# Antibody Fv variants against a Bacteroidota histidine kinase

The target, a histidine kinase from Bacteroidota (possibly a single domain): MFNNYDFSGKKILIAEDERTNYLFLEALLKRTNAELIWAETGKSALEAVQKDASIDLILMDIKMPEMNGYEATHEIKKLRPNLPIIAQTAYALAGEKEKILGAGCDDYLSKPIMGKVLLEKIDHYINKK

The starting Fv, numbered sequentially along its heavy chain (HC) and light chain (LC): VH: QVQLQESGPGLVKPSETLSLTCTVSGFSMKYAQIHWVRQAPGKGLEWLGVILFAGSTNYNTPFTSRLTISVDTSKNQFSLKLSSVTAADTAVYYCARVLFNLLAHWGQGTLVTVSS VL: EIVLTQSPDFQSVTPKEKVTITCRASQSVGSNLHWYQQKPDQSPKLLIKHASTLESGIPSRFSGSGSGTDFTLTINSLEAEDAATYYCQQNNEWPFTFGQGTKLEIK

Computed backbone of the complex, before any changes:
């Protein structure tokens, strides 16, 4: 039996510039009952955090237009250092991993996103209070 | 591989400015967070502040009027300046790099003594 | 700011004994509480992250527990090289803060 995760009452911001990638993540998270917010750029992700103090976790794509995920992570952590940010990257090369994690992300996921791994990492971070 | 090395004057006179550098290697400075922490002799750790992307800083409240943290990417250096020092500023000064949102990599530390 | 209060300030212990160190936060930090070990004349070393997760390369005799305001570091079978000062640290909000430290000394 697959593990059931319940994120009712939790709000997840998904920063992802590709609609197809967002819809994939939405489908994986739909059964969890989490409220999902989509941001298409690092700038709009930052603006969402500025406007909504109730966001519990961010899935942050590193490559985005206008403000990339590194820049967005820095700005968001300046405002809310306790807000978990899980980076998404196409490849987890050693040099890239160091850069992602040095920027202040709490963890990372390699694409293609495996649903089991995604849910386990979210569960690990999302219940911080 | 990752290295941070503090260096500074060792001795500073009261009322003068304490200046330190943190020379780094083994990671990209562009998106790095560097924190400064000090420890007075026989005392605990005290967080001073951080420099973030694009030079943005956040300083511990007692130091906001005296502390400047900066970066020079051409020299692979982060810098700390603390003005108007007193004997209370005598400490070992550390720079530390964030990994996984944690202070995971620390420099060796450098002792600065404030004395006449 | 969040004040972290450790207990005890000092403990003299015998090798192979179990050691428990506590850290109390003045307000909730969730699981954003981390433990550092500092040996004499050395820089601090990250030991336990997020209350209970061992940093890579840390011996399994170290463990951590707690959430919110009350946290515990445990050394299950003390070894001589564990003589050090231990600090808790929170990164839940600015400014980051450390506990005052707990010094362990071997009898």
């Amino acid at each position: 039996m697959f593990n059931n995760y319940d994120f009712s009452g939790k709000k997840i911001l998904i920063a992802e510039d590709e609609r197809t990638n967002y819809l994939f993540l939405e489908a994986l998270l739909k059964r969890t009952n989490a409220e999902l917010i989509w941001a298409e750029t690092g700038k709009s992700a930052l603006e969402a955090v500025q406007k909504d103090a109730s966001i519990d976790l961010i899935l942050m794509d590193i490559k985005m237009p206008e403000m990339n995920g590194y820049e967005a992570t820095h700005e968001i952590k300046k405002l809310r250092p306790n807000l978990p940010i899980i980076a998404q990257t196409a490849y987890a090369l050693a040099g890239e991993k160091e850069k992602i994690l040095g920027a202040g992300c709490d963890d990372y996921l390699s694409k293609p996103i495996m649903g089991k791994v995604l849910l386990e990492k979210i569960d690990h971070y999302i219940n911080k209070k | 591989q990752v290295q941070l090395q503090e260096s500074g004057p060792g001795l500073v006179k009261p009322s003068e400015t304490l200046s330190l550098t943190c020379t780094v290697s083994g990671f990209s400075m562009k998106y790095a967070q560097i924190h400064w922490v000090r420890q007075a002799p026989g005392k605990g750790l005290e967080w001073l502040g951080v420099i973030l992307f694009a030079g943005s800083t956040n300083y511990n409240t007692p130091f906001t009027s005296r502390l400047t943290i900066s970066v020079d990417t051409s020299k692979n250096q982060f810098s700390l300046k603390l003005s108007s020092v007193t004997a209370a500023d005598t400490a070992v000064y550390y720079c530390a790099r964030v990994l996984f949102n944690l202070l995971a990599h620390w420099g060796q530390g450098t002792l600065v003594t404030v004395s006449s | 700011e969040i004040v972290l209060t450790q207990s005890p300030d000092f403990q003299s212990v015998t090798p192979k004994e179990k050691v428990t160190i506590t850290c109390r936060a003045s307000q909730s930090v969730g699981s954003n509480l981390h433990w550092y070990q500092q040996k004499p004349d050395q820089s601090p070393k990250l030991l336990i992250k997020h209350a209970s997760t061992l940093e890579s390369g840390i011996p399994s005799r170290f463990s951590g527990s707690g959430s919110g305001t009350d946290f515990t570091l445990t050394i299950n079978s003390l070894e001589a090289e564990d003589a050090a000062t231990y600090y808790c640290q929170q990164n839940n909000e600015w400014p980051f803060t450390f506990g005052q430290g707990t010094k362990l000394e071997i009898k």

All structures and binding effects described here are computed, not measured.

## 1. LC Asn92Ser and Glu93Ser

What do two serines do in CDR-L3? The mutant ranks worse, so the start remains the running best. Both side chains shrink and a negative charge disappears, but neither design is placed reliably on the target, so contacts cannot explain the result.

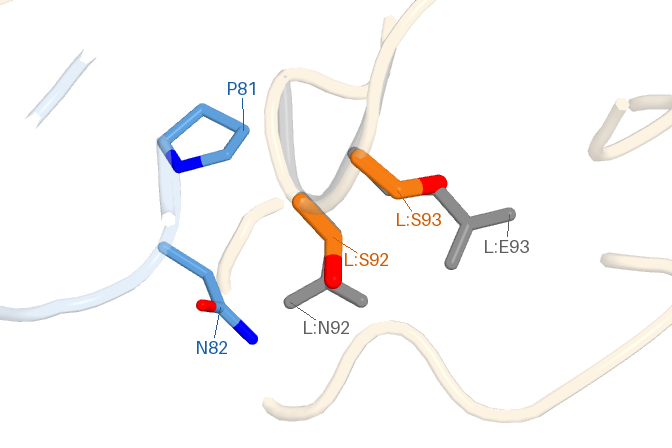
LC Asn92Ser and Glu93Ser, with old side chains in gray, new ones in orange, and target Pro81 and Asn82 in blue. These views use one predicted model apiece and draw its polar contacts as dashes; some don't hold up in repeat predictions, and the text doesn't count them.

## 2. HC Tyr31Pro and LC Asn92Arg

How does proline in CDR-H1 fare alongside arginine in CDR-L3? The predicted effect is negative, and both are dropped. Proline removes an aromatic ring and restricts the backbone, while arginine adds positive charge. Either could be responsible, and the binding geometry remains uncertain.

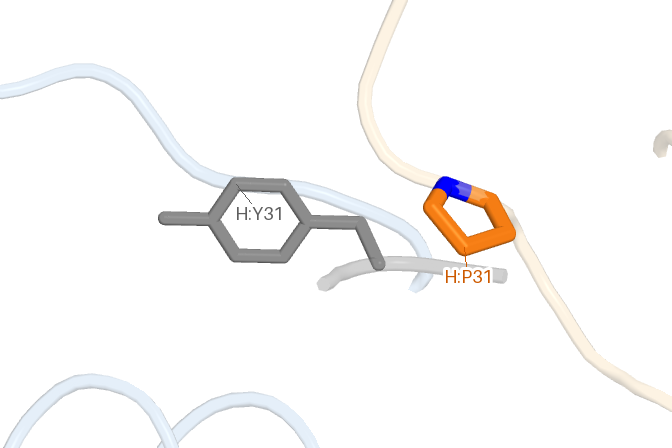
HC Tyr31Pro, with the old binder overlaid on the new pose and no target residue near enough to draw.

## 3. HC Tyr31Arg and Phe53Tyr

What if CDR-H1 gains a charge and CDR-H2 a hydroxyl? This mutant is a poorer predicted binder than the start and is set aside. There is no dependable model of the complex, and the effects of the two mutations cannot be separated.

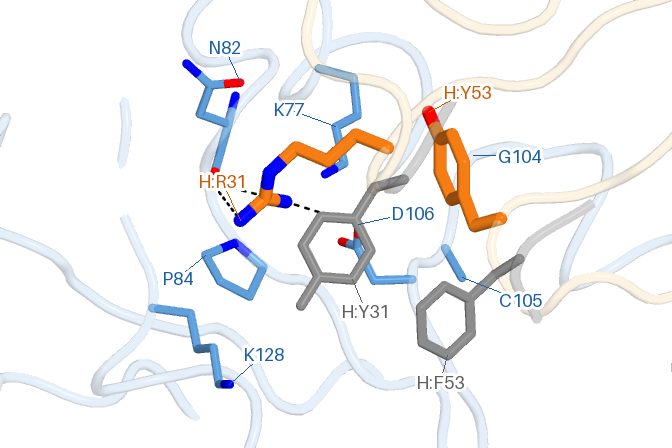
HC Tyr31Arg and Phe53Tyr, with the old binder overlaid on the new pose, near target residues including Lys77, Asn82 and Asp106.

## 4. HC Ala32His

Does a larger, polar side chain suit this CDR-H1 position? Histidine ranks worse, so alanine stays. The ring might crowd the loop, though that is a guess while the antibody's placement is unresolved.

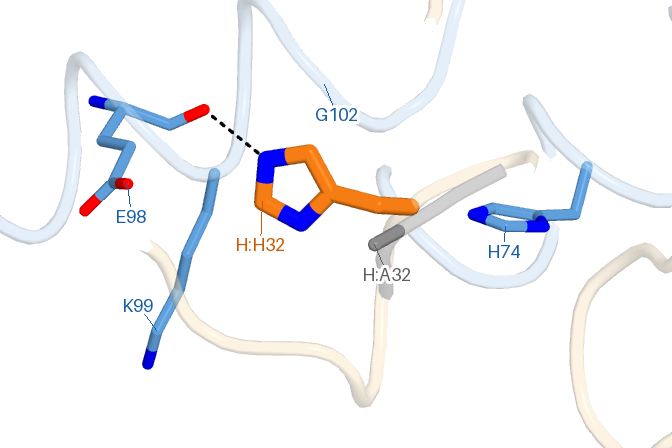
HC Ala32His with target His74, Glu98, Lys99 and Gly102.

## 5. HC Lys30Glu

What follows from reversing a charge in CDR-H1? The mutant is expected to be a stronger binder and becomes the running best. The start had no reliable placement, whereas this model shows HC Glu30 in a salt bridge with target Lys99. A lysine in the same spot would face another positive charge, so the reversal plausibly turns repulsion into attraction.

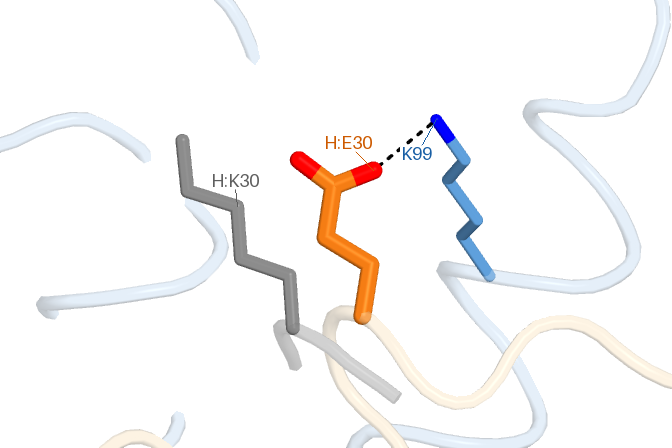
HC Lys30Glu with target Lys99.

## 6. HC Leu52Trp

How does CDR-H2 respond to a bulky aromatic ring system? The mutant ranks far better, and tryptophan is carried forward. Like leucine, it lies against His74 and Lys78, one turn apart on a target helix. The broad indole probably covers the histidine ring and the lysine's hydrocarbon stem more fully.

Nearby contacts shift too. HC Tyr31 now packs against target His74, while HC Phe53 loses its contacts with target Glu71 and His74, and HC Gln33 its backbone hydrogen bond to target Gly102.

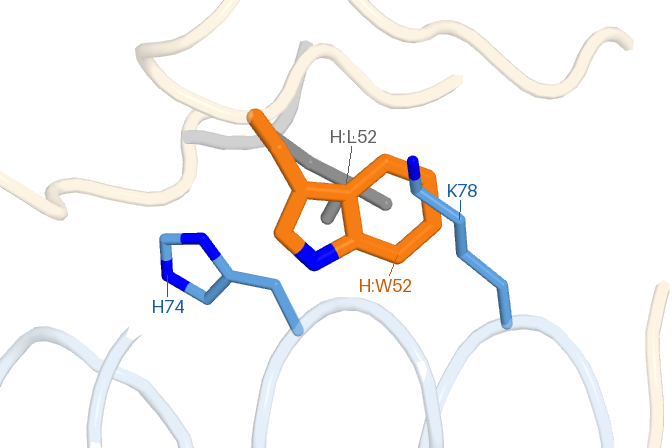
HC Leu52Trp with target His74 and Lys78.

## 7. HC Asn101Pro

What does proline do in CDR-H3? The predicted effect is strongly negative, and asparagine is retained. HC Asn101 hydrogen-bonds to target Asp106, whereas proline makes no lasting contact. The neighboring HC Phe100 also leaves target Leu101 and Asp107 and meets Lys77. Proline cannot donate a hydrogen bond and limits backbone angles, so it likely both removes a polar anchor and reshapes the loop.

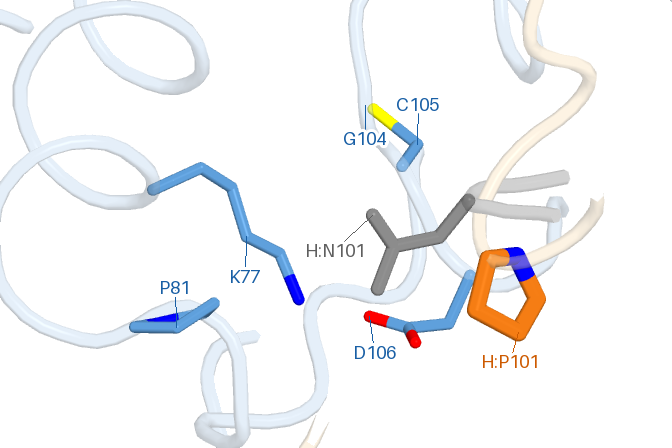
HC Asn101Pro with target Lys77, Pro81, Gly104, Cys105 and Asp106.

## 8. HC Trp52Tyr

How does tyrosine compare with tryptophan in CDR-H2? It gives a poorer predicted binder, leaving the running best unchanged. Tyrosine still touches target His74 and Lys78, and HC Gln33 regains its backbone bond to target Gly102, but HC Phe100 loses target Asp107. With the same direct partners, the single ring may simply cover less surface.

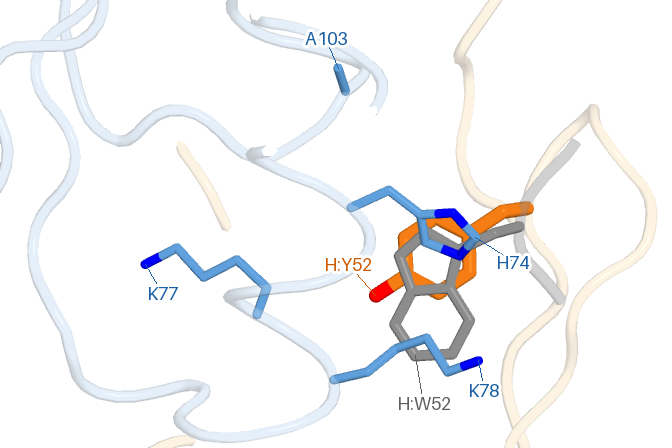
HC Trp52Tyr with target His74, Lys77, Lys78 and Ala103.

## 9. HC Phe53Tyr and Ala54Asp

What happens when two adjacent CDR-H2 residues become more polar? The pair ranks better, and both join the running best. Neither old residue held a consistent contact. Now both pack against target His74, and HC Asp54 also hydrogen-bonds to it.

These gains apparently outweigh the costs: the aspartate sits near the like charge of target Glu75, HC Tyr31 lets go of target His74, and HC Ser56 loses a hydrogen bond to target Lys78. This comparison alone cannot divide the credit between the mutations.

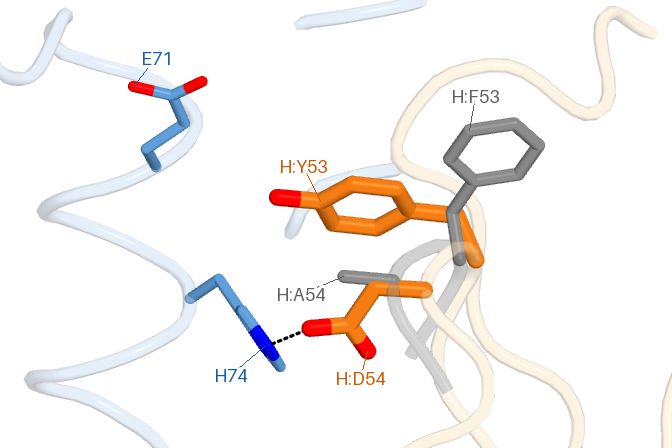
HC Phe53Tyr and Ala54Asp with target Glu71 and His74.

## 10. HC Leu99Val

Does a shorter hydrophobic side chain change how CDR-H3 fits? The predicted effect is positive, making this the running best. Both residues rest against target Leu101, so the contact changes lie elsewhere. HC Arg97 gains a hydrogen bond to the backbone of target Glu98, HC Val98 meets target Gly102, and HC Phe100 meets target Asp106. HC Asn101 and LC Phe96 give up contacts with target Pro81. Valine branches close to the backbone and may favor a loop shape that seats its neighbors better.

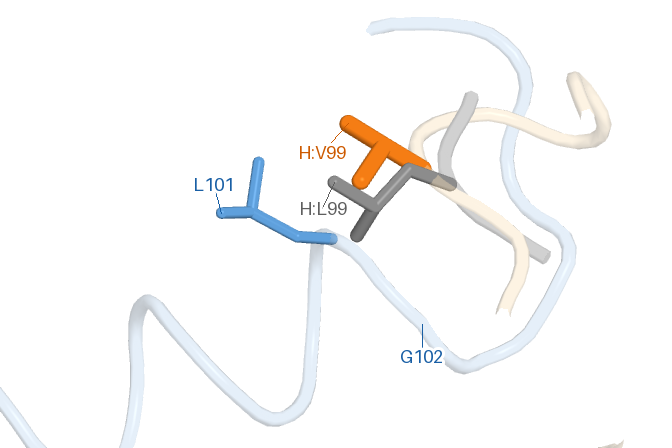
HC Leu99Val with target Leu101 and Gly102.

## 11. HC Gly26Asn

What comes of adding a side chain at the start of CDR-H1? The mutant ranks about the same, and the running best keeps glycine. Glycine only grazes target Glu98 and asparagine finds no stable partner, which suggests that this position contributes little directly.

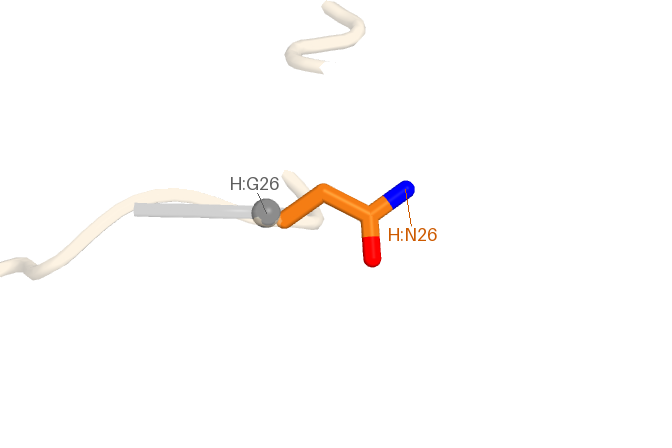
HC Gly26Asn, with no target residue near enough to draw.

## 12. HC Phe27Asn

How does a small amide fare in place of this CDR-H1 ring? The mutant is expected to be a weaker binder and is not kept. Either residue merely brushes target Glu98, so direct contact explains little. Elsewhere, HC Tyr53 loses its packing and HC Asp54 its hydrogen bond with target His74, while HC Asp54 and Ser56 engage target Lys78. HC Val98 also leaves target Gly102. The phenylalanine may support the loops from within the antibody.

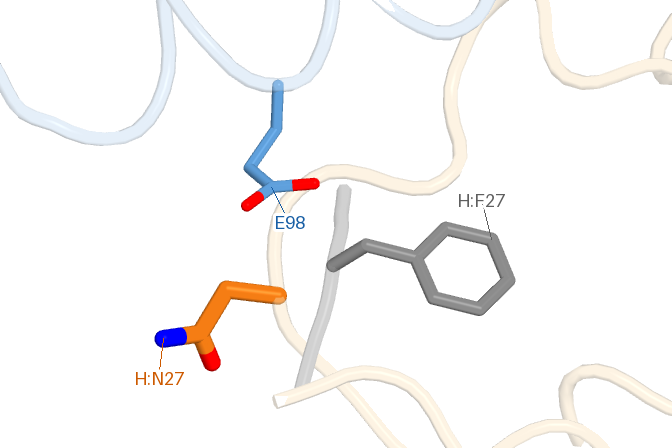
HC Phe27Asn with target Glu98.

## 13. HC Trp52Phe

What about a purely hydrocarbon ring in CDR-H2? Phenylalanine ranks worse, so tryptophan stays. In the running best, HC Trp52 now hydrogen-bonds to target His74 as well as packing against it and Lys78. Phenylalanine keeps the packing but has no side-chain donor, and HC Asp54 shifts from target His74 to Lys78. Since leucine and tyrosine also trail tryptophan, the indole's size is the likeliest common explanation, with its NH a possible bonus.

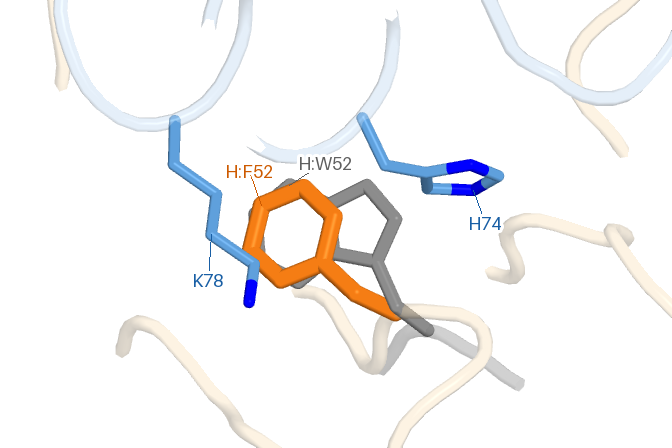
HC Trp52Phe with target His74 and Lys78.

## 14. HC Val99Asn

How does a polar residue of similar size fare in CDR-H3? The predicted effect is negative, and valine remains. Asparagine still touches target Leu101, but HC Asn101 loses its hydrogen bond to the backbone of target Gly104. An amide pressed against leucine sheds water without gaining a polar partner, so this site seems to prefer a side chain that is nonpolar as well as compact.

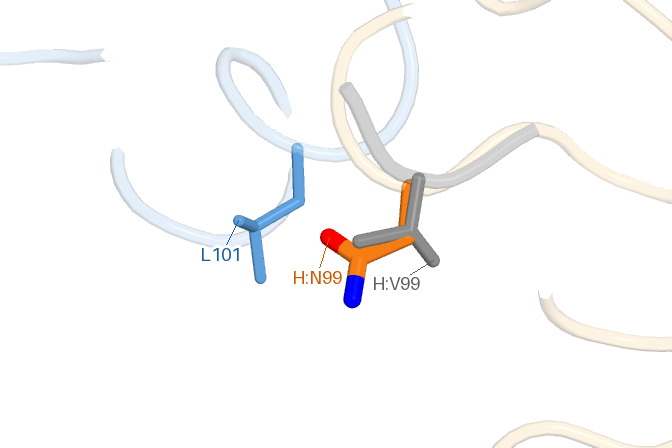
HC Val99Asn with target Leu101.

## 15. HC Asp54Leu

What if a hydrophobic residue replaces the acid in CDR-H2? The result is a poorer predicted binder, and aspartate is kept. Leucine removes the like-charge pairing with target Glu75, but it forfeits the hydrogen bond and packing with target His74 and only skims Glu71. HC Tyr53 also loses target His74, although HC Tyr31 returns to it, and CDR-H3 loses contacts with target Gly102 and Gly104. The aspartate's interactions appear to be worth more than any repulsion costs.

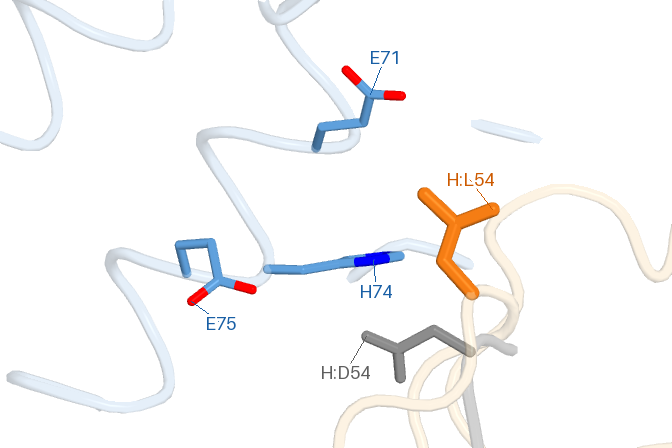
HC Asp54Leu with target Glu71, His74 and Glu75.

## 16. HC Tyr53Leu

How does an aliphatic side chain compare with this CDR-H2 tyrosine? The mutant ranks far worse and is discarded. Tyrosine lies against target His74, which leucine hardly reaches. HC Asp54 and Ser56 gain bonds to target Lys78, but HC Val98 loses target Gly102, and HC Asn101 and LC Trp94 lose hydrogen bonds to the target backbone at Gly104 and Lys77, respectively. Such widespread losses suggest that the ring helps orient the whole Fv.

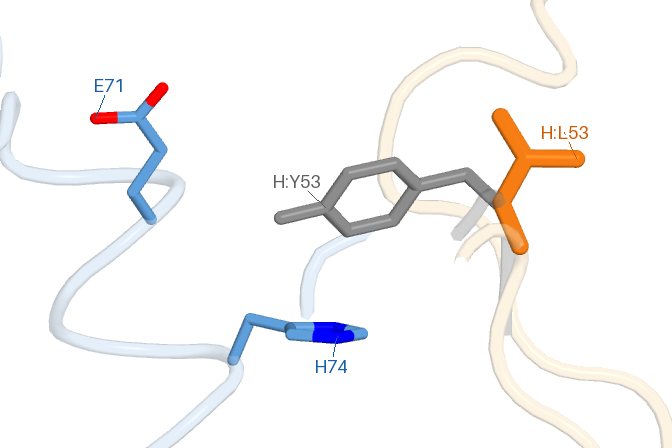
HC Tyr53Leu with target Glu71 and His74.

## The best design and what the target wants

The best design overall is mutant 10, which carries HC Lys30Glu, Leu52Trp, Phe53Tyr, Ala54Asp and Leu99Val. It ranks far better than the start, and its interface is modelled with confidence.

Its sequence: VH: QVQLQESGPGLVKPSETLSLTCTVSGFSMEYAQIHWVRQAPGKGLEWLGVIWYDGSTNYNTPFTSRLTISVDTSKNQFSLKLSSVTAADTAVYYCARVVFNLLAHWGQGTLVTVSS VL: EIVLTQSPDFQSVTPKEKVTITCRASQSVGSNLHWYQQKPDQSPKLLIKHASTLESGIPSRFSGSGSGTDFTLTINSLEAEDAATYYCQQNNEWPFTFGQGTKLEIK

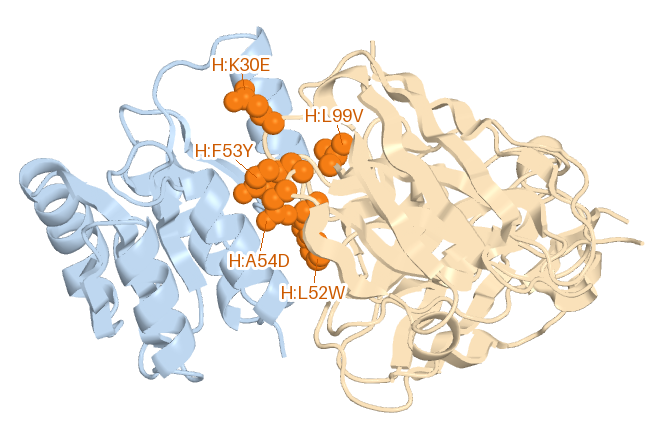
The final complex, with the target in pale blue, the binder in pale orange and side chains that differ from the start as orange spheres.

The predictions favor a CDR-H2 built around target His74. That means tryptophan at HC 52, which also covers target Lys78, an aromatic tyrosine at HC 53, and a hydrogen-bonding aspartate at HC 54. In CDR-H1, they favor an acid at HC 30 opposite target Lys99, with HC Tyr31 contacting target Asn68, Tyr70 and Lys99.

In the favored CDR-H3, HC Arg97 forms a salt bridge with target Glu98, and compact valines at HC 98 and 99 meet target Gly102 and Leu101. HC Phe100 spans target Leu101 and Asp106 to Tyr108, while HC Asn101 hydrogen-bonds to target Gly104 and Asp106. The light chain completes the modelled interface, although its contacts are not tested individually: LC Ser31 and His50 meet target Lys128, LC Asn92 meets target Asn82, and LC Trp94 meets target Lys77, Lys78 and Pro81.

The predictions argue against lysine at HC 30, smaller side chains at HC 52, leucine at HC 53 or 54, leucine or asparagine at HC 99, and proline at HC 101. They also favor keeping HC Phe27, even though it scarcely reaches the target.